Engineer: The target is an SCP2 domain-containing protein from a Gammaproteobacteria bacterium: MTRDECREELRKNFFAAAATEYDVFIGLTVQDQQLCCHVSGEGIDFVTNPPDVNFSFKSWEAVWGLLLGDMDPIAAFMAGQFRSDGYLTLLFLVLAIFRSPNRPQIPD

The starting nanobody, numbered sequentially along its chain, is: QVQLVESGGGSVQAGGSLRLSCVASGDTLSINAYGWFRQAPGKEREGVAALRLNRGRLYYADSVKGRFTVSLDNAKNTVYLQMNSLKPEDTALYYCAAQVEQSYRKLALEDYDYWGQGTQVTVSA

Folding the sequences together gives this model.
Amino acid sequence: MTRDECREELRKNFFAAAATEYDVFIGLTVQDQQLCCHVSGEGIDFVTNPPDVNFSFKSWEAVWGLLLGDMDPIAAFMAGQFRSDGYLTLLFLVLAIFRSPNRPQIPD
Amino acid sequence: QVQLVESGGGSVQAGGSLRLSCVASGDTLSINAYGWFRQAPGKEREGVAALRLNRGRLYYADSVKGRFTVSLDNAKNTVYLQMNSLKPEDTALYYCAAQVEQSYRKLALEDYDYWGQGTQVTVSA
């Protein structure tokens, strides 16, 4: 999975209602590649701004598995599948945005 | 350790304007956001407006959007709330607040660490 493929999967599955009270730039980093997501409740934009909070992953498959798949977030963290720069409570926002039971139907 | 002192409250007729001031002192370099909150008698304290410094972002409650403007004079460590087209529903005790612990919510009162004593705004019909 490439960065661009992962970006499009995240865009398709964004649930804006979970983010209405926030304005934050979230970084998703794999080695020397990054996606920066601006989340403001109006939508999700992928930007080049520096992130406010960054999550580092081993691969783009791990990004997909945590955010859009069914990886257990606690088990993944304990196994070192990702790192946070110290604000782990934002992980629950990120999961609510992408794993919401009310998320838009995945396109054909 | 931040101290906040509001001023500029008072009584006005509906349609009038007021400008509130809040002077910050102490460890002002640690402040990440300023907020204005208000509490009407018998109601919960609510967010009115906020200014987040790291990107210059401004937030307003829907009930005041287009009528109120928050601004900062960095040289004076003073944040302002310009209130135009005031309505009786704007009657409340207005609080200035400062966020030191970084947060990413727009107007959540739980995210503000330091608070002023408040200044009363009364809008008569």
């Amino acid at each position: 999975m490439t960065r661009d493929e992962c970006r499009e999967e995240l865009r398709k599955n964004f649930f804006a209602a979970a983010a209405t009270e926030y304005d934050v730039f979230i970084g998703l980093t794999v080695q020397d590649q990054q996606l920066c997501c601006h989340v403001s409740g109006e939508g999700i934009d992928f930007v080049t701004n520096p992130p406010d909070v960054n999550f580092s992953f081993k691969s783009w498959e791990a990004v997909w598995g945590l955010l859009l798949g069914d990886m257990d977030p606690i088990a993944a963290f304990m196994a070192g599948q990702f790192r946070s720069d110290g604000y782990l409570t934002l992980l629950f926002l990120v999961l609510a945005i992408f794993r919401s039971p009310n998320r838009p139907q995945i396109p054909d | 350790q931040v101290q906040l002192v509001e001023s500029g409250g008072g009584s006005v007729q509906a349609g009038g304007s007021l400008r509130l001031s809040c002077v910050a002192s102490g460890d002002t370099l640690s402040i990440n956001a300023y907020g204005w909150f208000r509490q009407a008698p018998g109601k919960e304290r609510e967010g009115v407006a906020a200014l987040r410094l790291n990107r210059g972002r401004l937030y307003y409650a829907d009930s005041v959007k287009g009528r109120f403007t928050v601004s900062l004079d960095n040289a004076k460590n003073t944040v302002y709330l310009q209130m135009n087209s005031l309505k009786p529903e704007d009657t409340a005790l207005y609080y200035c607040a400062a966020q030191v612990e970084q947060s990413y919510r727009k107007l959540a009162l739980e995210d503000y660490d330091y608070w002023g004593q408040g200044t009363q705004v009364t809008v008569s019909a």

Analyst: Every structure and outcome here comes from computer prediction, with nothing measured in a lab.

Engineer: What does Tyr59Ala/Tyr104Gln do to the binder?

Analyst: Predicted binding is much weaker. In the parent, Tyr59 in CDR2 hydrogen-bonds to the target's Asp23 and rests against it. Tyr104 in CDR3 pairs its backbone with that aspartate and packs against the target's Val24, Asp52, Val53 and Leu90. The variant has no reliable pose, and losing either ring could be responsible.

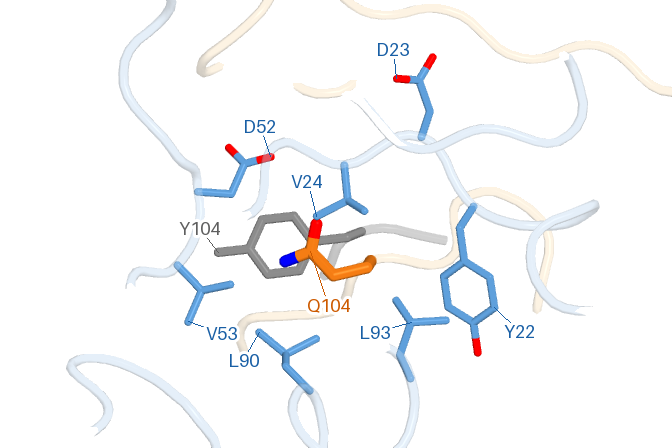
Tyr104Gln near the target's Asp23, Val24 and Leu90, with the old side chain gray, the new one orange and target residues blue. Here and below, any dashes link polar atoms that lie close in one sampled model; the text follows the consensus of the predictions, so the two can differ.

Engineer: How about Asn54Lys/Arg105His?

Analyst: The modelled interaction gets weaker. Lys54 in CDR2 turns a hydrogen bond to the target's Asp52 into a salt bridge. In CDR3, His105 touches and hydrogen-bonds to the target's Tyr22, but gives up arginine's salt bridge and packing with Glu21. The binder's Tyr104 also leaves Val53. The new bonds apparently fail to repay those losses.

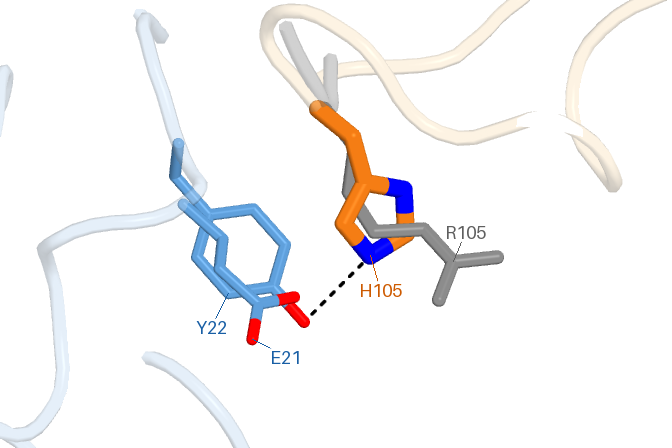
Arg105His beside the target's Glu21 and Tyr22.

Engineer: And Tyr104Val/Lys106Asn, both in CDR3?

Analyst: That pair is predicted to be very damaging. The parent's Lys106 lies along the target's Glu21, Tyr22 and Asp23, with a backbone hydrogen bond to Glu21. Asparagine is shorter and uncharged, and valine has little of tyrosine's reach. With no dependable pose, the new contacts are unknown.

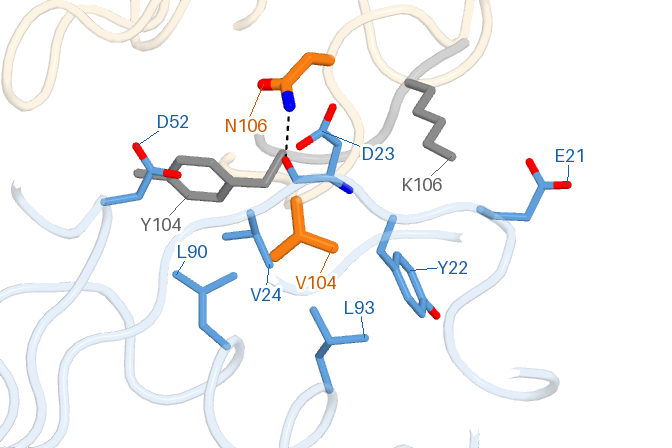
Tyr104Val/Lys106Asn with the target's Glu21, Tyr22, Asp23 and Val24.

Engineer: What happens with Arg57His/Tyr104Ile?

Analyst: It is far inferior by the score, and its placement is uncertain. Arg57 in CDR2 forms a salt bridge with the target's Asp23, which a mostly neutral histidine would struggle to keep. Isoleucine is hydrophobic but may be the wrong shape to replace a flat ring.

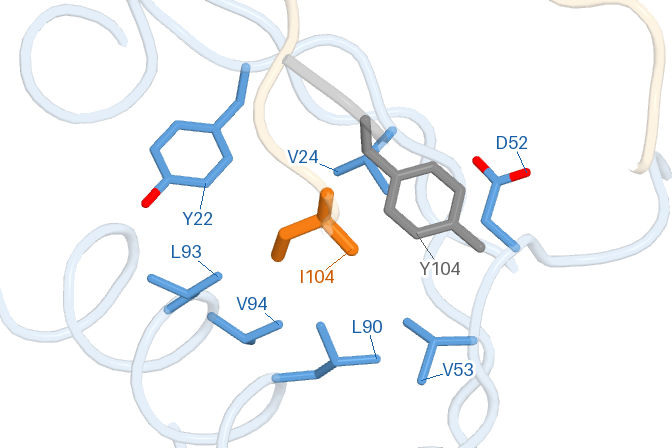
Tyr104Ile near the target's Val24, Val53 and Leu90.

Engineer: What about Arg55Met/Arg57Ser in CDR2?

Analyst: Predicted binding is far weaker. The parent's Arg55 packs against the target's Phe25, hydrogen-bonds to the Pro50 backbone and makes a salt bridge with Asp52. Methionine could mimic only the packing, while serine removes the charge facing Asp23. No convincing complex emerges, perhaps because both salt bridges go at once.

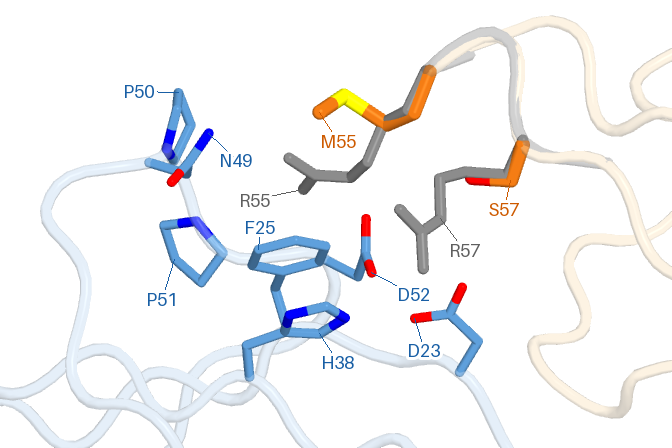
Arg55Met/Arg57Ser laid onto the parent's pose, near the target's Asp23, Phe25, Pro50 and Asp52.

Engineer: How does Arg57Leu/Lys106Arg fare?

Analyst: The modelled interaction gets weaker. Leucine cannot pair with the target's Asp23 as Arg57 does. Arginine at 106 keeps the charge but puts a bulkier tip beside Glu21 and Tyr22. The pose is too doubtful to show which matters.

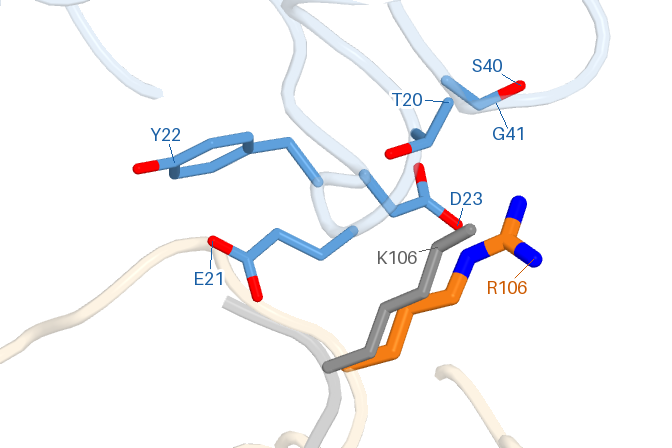
Lys106Arg beside the target's Glu21, Tyr22 and Asp23.

Engineer: And Arg57Gln/Tyr104Thr?

Analyst: The pair is predicted to be severely damaging, with no settled pose. Glutamine offers the target's Asp23 no opposite charge, and small, polar threonine probably leaves much of the tyrosine's site by Val24 and Leu90 empty.

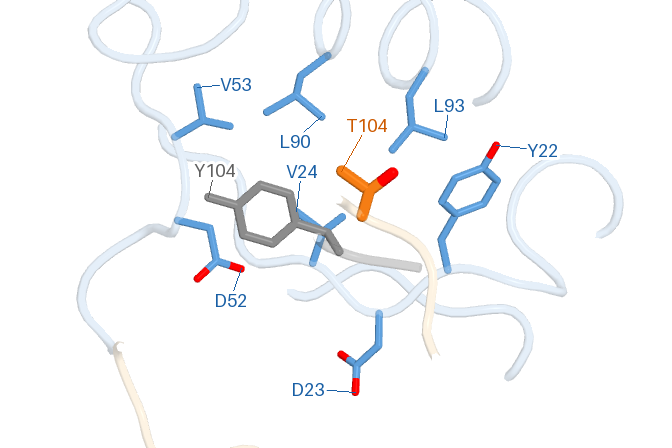
Tyr104Thr near the target's Val24, Val53 and Leu90.

Engineer: What comes of Arg55Tyr/Tyr104His?

Analyst: Predicted binding is much weaker. Tyrosine might lie against the target's Phe25, but cannot replace the salt bridge to Asp52. Histidine gives 104 a smaller, more polar ring for a largely hydrophobic site. These are inferences, since the variant cannot be placed reliably.

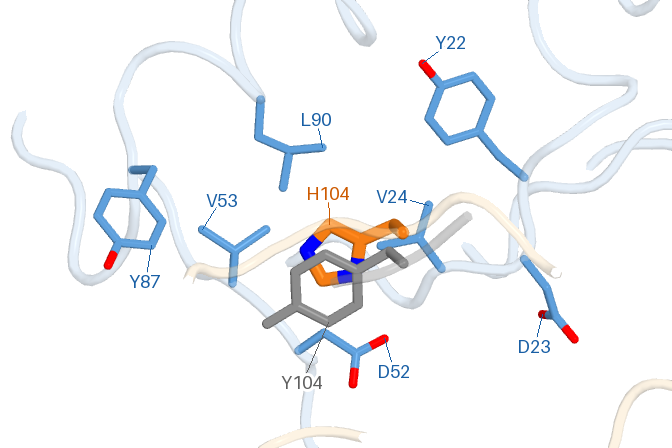
Tyr104His among the target's Val24, Asp52, Tyr87 and Leu90.

Engineer: What does Arg55Asn/Tyr59Arg give?

Analyst: A design far inferior by the score, with no trustworthy pose. Asparagine is probably too short to span the target's Phe25, Pro50 and Asp52. Arginine at 59 sacrifices the ring against Asp23, and simply moving a positive charge there does not compensate.

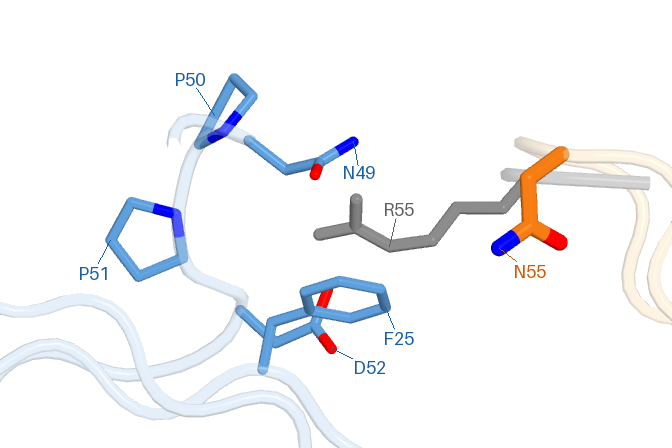
Arg55Asn laid onto the parent's pose, near the target's Phe25, Pro50 and Asp52.

Engineer: How about Ala33Gln/Tyr104Phe?

Analyst: The modelled interaction gets stronger, so this becomes the parent. Phe104 keeps the backbone bond to the target's Asp23 and all of tyrosine's packing partners, and adds Tyr87. Dropping the hydroxyl may let the ring settle better among hydrophobic neighbors. Position 33 in CDR1 has no lasting target contact before or after, but an indirect contribution remains possible.

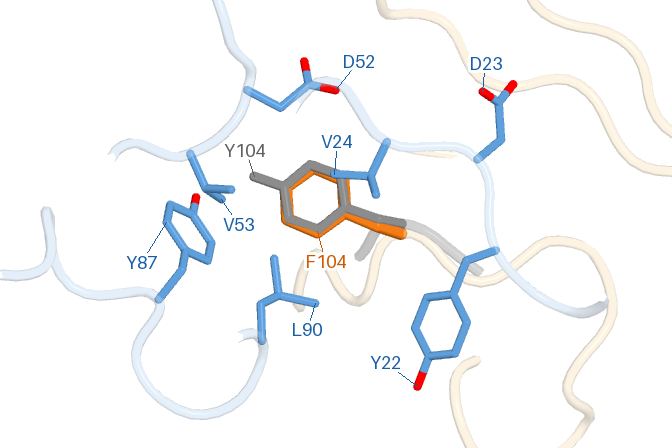
Tyr104Phe among the target's Val24, Val53, Tyr87 and Leu90.

Engineer: On that parent, what does Arg52Lys/Phe104Tyr do?

Analyst: It is predicted to be highly damaging. The binder's Arg52 in CDR2 hydrogen-bonds to the backbone of the target's Asp23, and lysine keeps that bond. Tyr104 loses the target's Val53 and Tyr87, and the binder's Asn54 loses its bond to the target's Asp52. This fits a preference for phenylalanine, though lysine may share the blame.

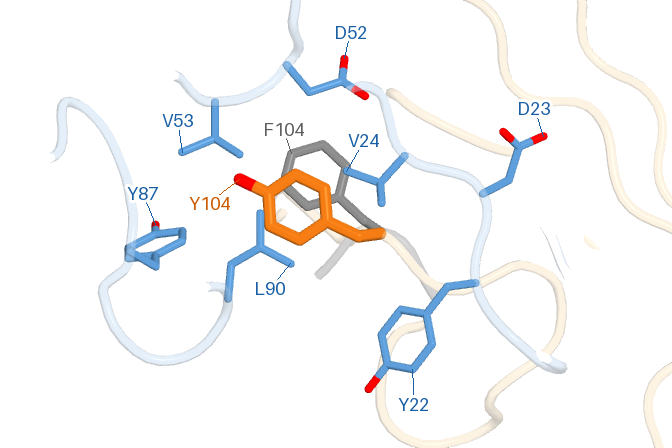
Phe104Tyr near the target's Val24, Val53, Tyr87 and Leu90.

Engineer: And Ile31Val/Asn54Asp?

Analyst: Predicted binding is stronger, and both replacements join the parent. Position 31 in CDR1 makes no steady target contact either way. Asp54 trades a hydrogen bond for a like charge near the target's Asp52, normally a penalty. However, the binder's Arg52 gains a salt bridge to that target aspartate, and Arg57 now packs against Asp23. Asp54 might help orient the nearby arginines, but its effect cannot be separated from Val31's.

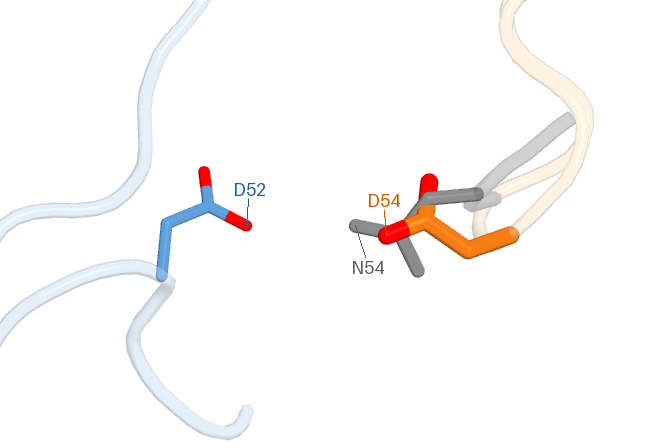
Asn54Asp beside the target's Asp52.

Engineer: What about Arg52Ser/Phe104Tyr?

Analyst: The modelled interaction gets far weaker, leaving no reliable pose. The binder's Arg52 now links the target's Asp23 backbone and Asp52 side chain, a job for which serine lacks both length and charge. The hydroxyl also returns at 104, so the cause is ambiguous.

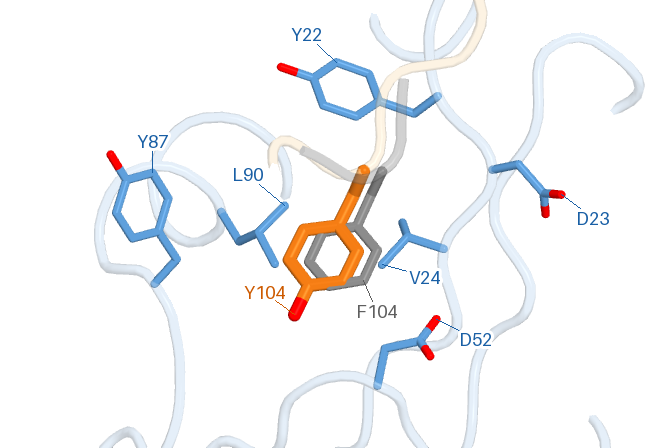
Phe104Tyr near the target's Val24, Asp52, Tyr87 and Leu90.

Engineer: How does Phe104Lys/Lys106Tyr come out?

Analyst: Far inferior by the score, with its position on the target unresolved. Lysine brings a charge to the ring's site by the target's Val24 and Leu90. Tyrosine displaces the flexible, positive Lys106, which in this parent also hydrogen-bonds to the target's Thr20 backbone. Each side chain seems ill suited to its new surroundings.

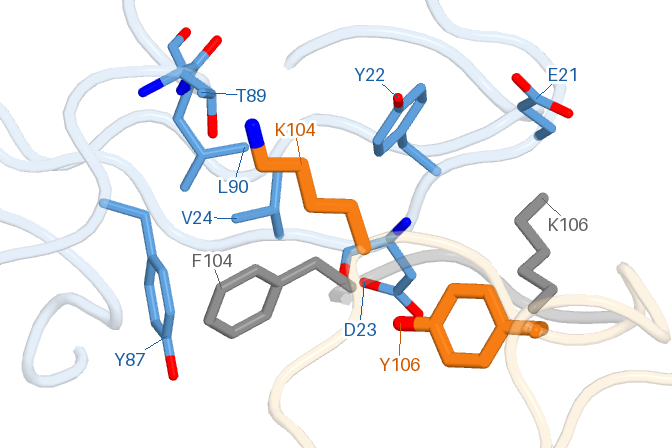
Phe104Lys/Lys106Tyr laid onto the parent's pose, near the target's Glu21, Tyr22, Val24 and Leu90.

Engineer: What happens with Arg57Ser/Tyr59Phe?

Analyst: It is predicted to be tolerated, with about the same standing, and the parent stays. Ser57 loses the salt bridge and packing with the target's Asp23. Phe59 still rests on that residue but cannot hydrogen-bond to it, and the binder's Arg52 lets go of its backbone. These bonds appear dispensable here, which hints that Arg55Met was the costlier partner of Arg57Ser earlier, though on a different parent.

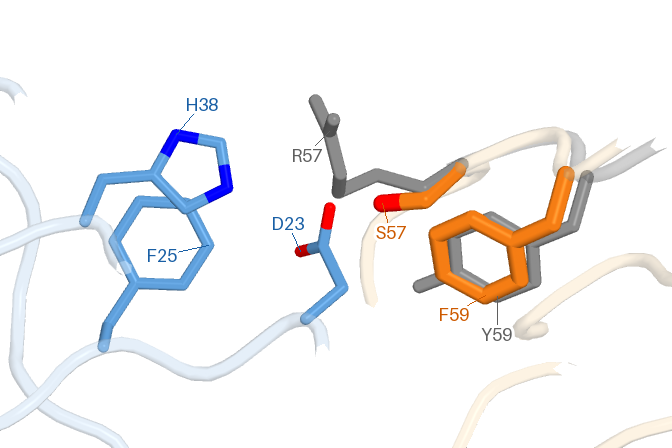
Arg57Ser/Tyr59Phe near the target's Asp23, Phe25 and His38.

Engineer: And Arg57Ser/Gln102Glu?

Analyst: Predicted binding is weaker. Ser57 only grazes the target's Asp23. In CDR3, Gln102 hardly meets the target's Tyr87, whereas Glu102 hydrogen-bonds to it. Adding negative charge against an acidic surface may outweigh that bond, or Ser57 may carry a cost that Phe59 offsets.

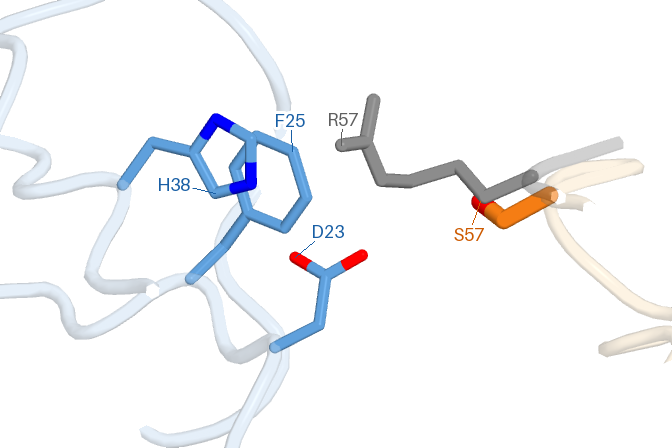
Arg57Ser near the target's Asp23, Phe25 and His38.

Engineer: What does Tyr59Ala/Arg105Tyr do?

Analyst: The modelled interaction gets much weaker, and the pose is unreliable. Alanine removes the ring against the target's Asp23, which phenylalanine preserves. Tyrosine at 105 might still pack against Tyr22, but cannot form arginine's salt bridge with Glu21. Either loss could matter.

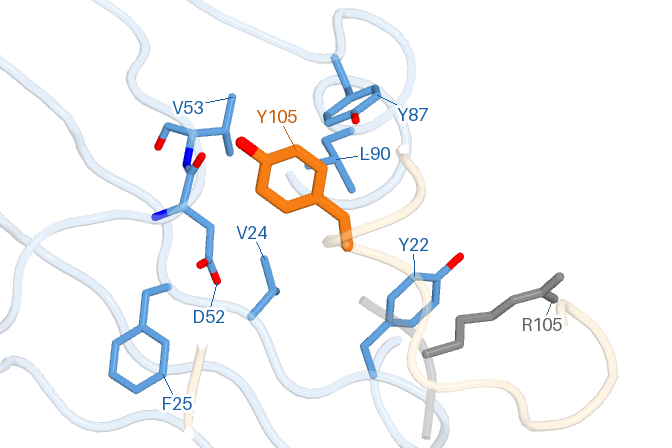
Arg105Tyr laid onto the parent's pose, with the target's Tyr22, Val24 and Tyr87.

Engineer: How about Arg52His/Phe104Leu?

Analyst: The pair is predicted to be very damaging. Histidine is probably too short and too weakly charged to link the target's Asp23 and Asp52. Leucine keeps 104 hydrophobic but lacks a broad face for Val24, Tyr87 and Leu90. No dependable pose is available to check either idea.

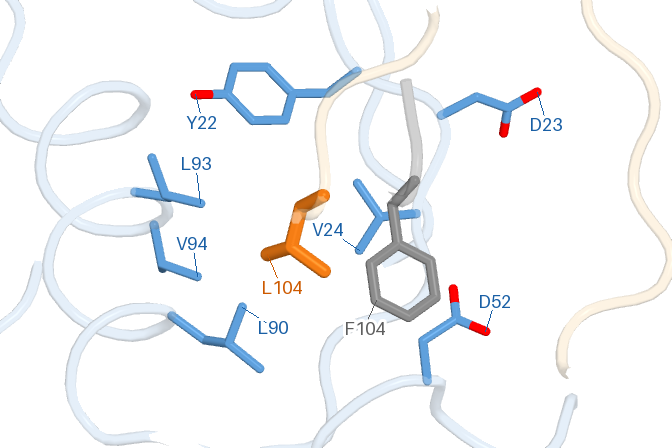
Phe104Leu near the target's Val24, Asp52 and Leu90.

Engineer: And Arg55Leu/Arg57Trp?

Analyst: Predicted binding is far weaker, without a credible pose. Leucine cannot make Arg55's polar bonds to the target's Pro50 and Asp52, and tryptophan puts uncharged bulk beside Asp23. Hydrophobic surface seems a poor substitute for charge here.

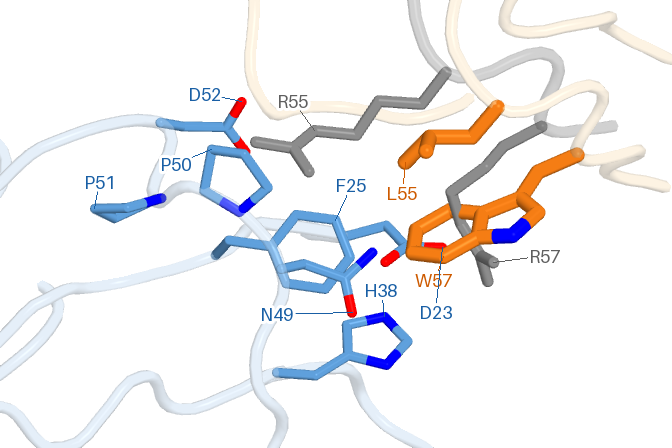
Arg55Leu/Arg57Trp near the target's Asp23, Phe25, Pro50 and Asp52.

Engineer: Which design is best overall?

Analyst: The one carrying Ile31Val/Ala33Gln/Asn54Asp/Tyr104Phe. It is far superior to the start by the score, although its predicted interface is only moderately certain. Its sequence is: QVQLVESGGGSVQAGGSLRLSCVASGDTLSVNQYGWFRQAPGKEREGVAALRLDRGRLYYADSVKGRFTVSLDNAKNTVYLQMNSLKPEDTALYYCAAQVEQSFRKLALEDYDYWGQGTQVTVSA

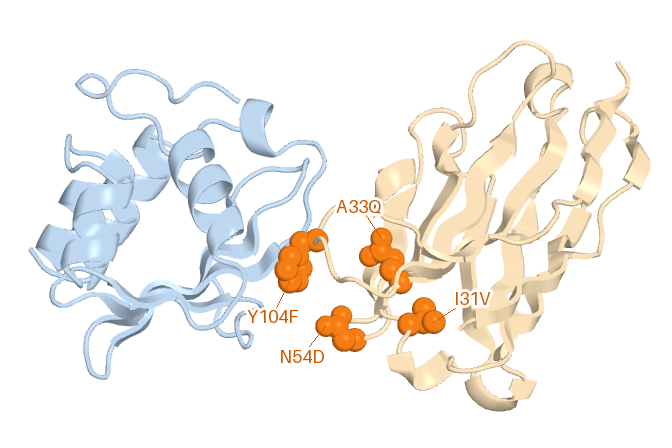
The final complex, with the target pale blue, the binder pale orange and side chains that differ from the start as orange spheres.

Engineer: What does this target want from a binder?

Analyst: The predictions favor positive side chains facing its acidic residues, beside a hydrophobic ring. In CDR3, that means Phe104 against the target's Val24, Tyr87 and Leu90, Arg105 paired with Glu21, and Lys106 along Glu21 to Asp23, with backbone bonds from 104 and 106. In CDR2, they favor Arg52 and Arg55 converging on the target's Asp52, and a ring at 59 against Asp23. The binder's Arg57 and Tyr59 hydroxyl can be given up together, and Asp54 is acceptable despite its charge.

The predictions disfavor small, aliphatic or charged residues at 104, and loss of the positive charge at 52, 55, 105 or 106. A new bond alone, as with Lys54 or Glu102, does not ensure stronger predicted binding. Because every replacement comes paired with another, each single-position preference remains an inference.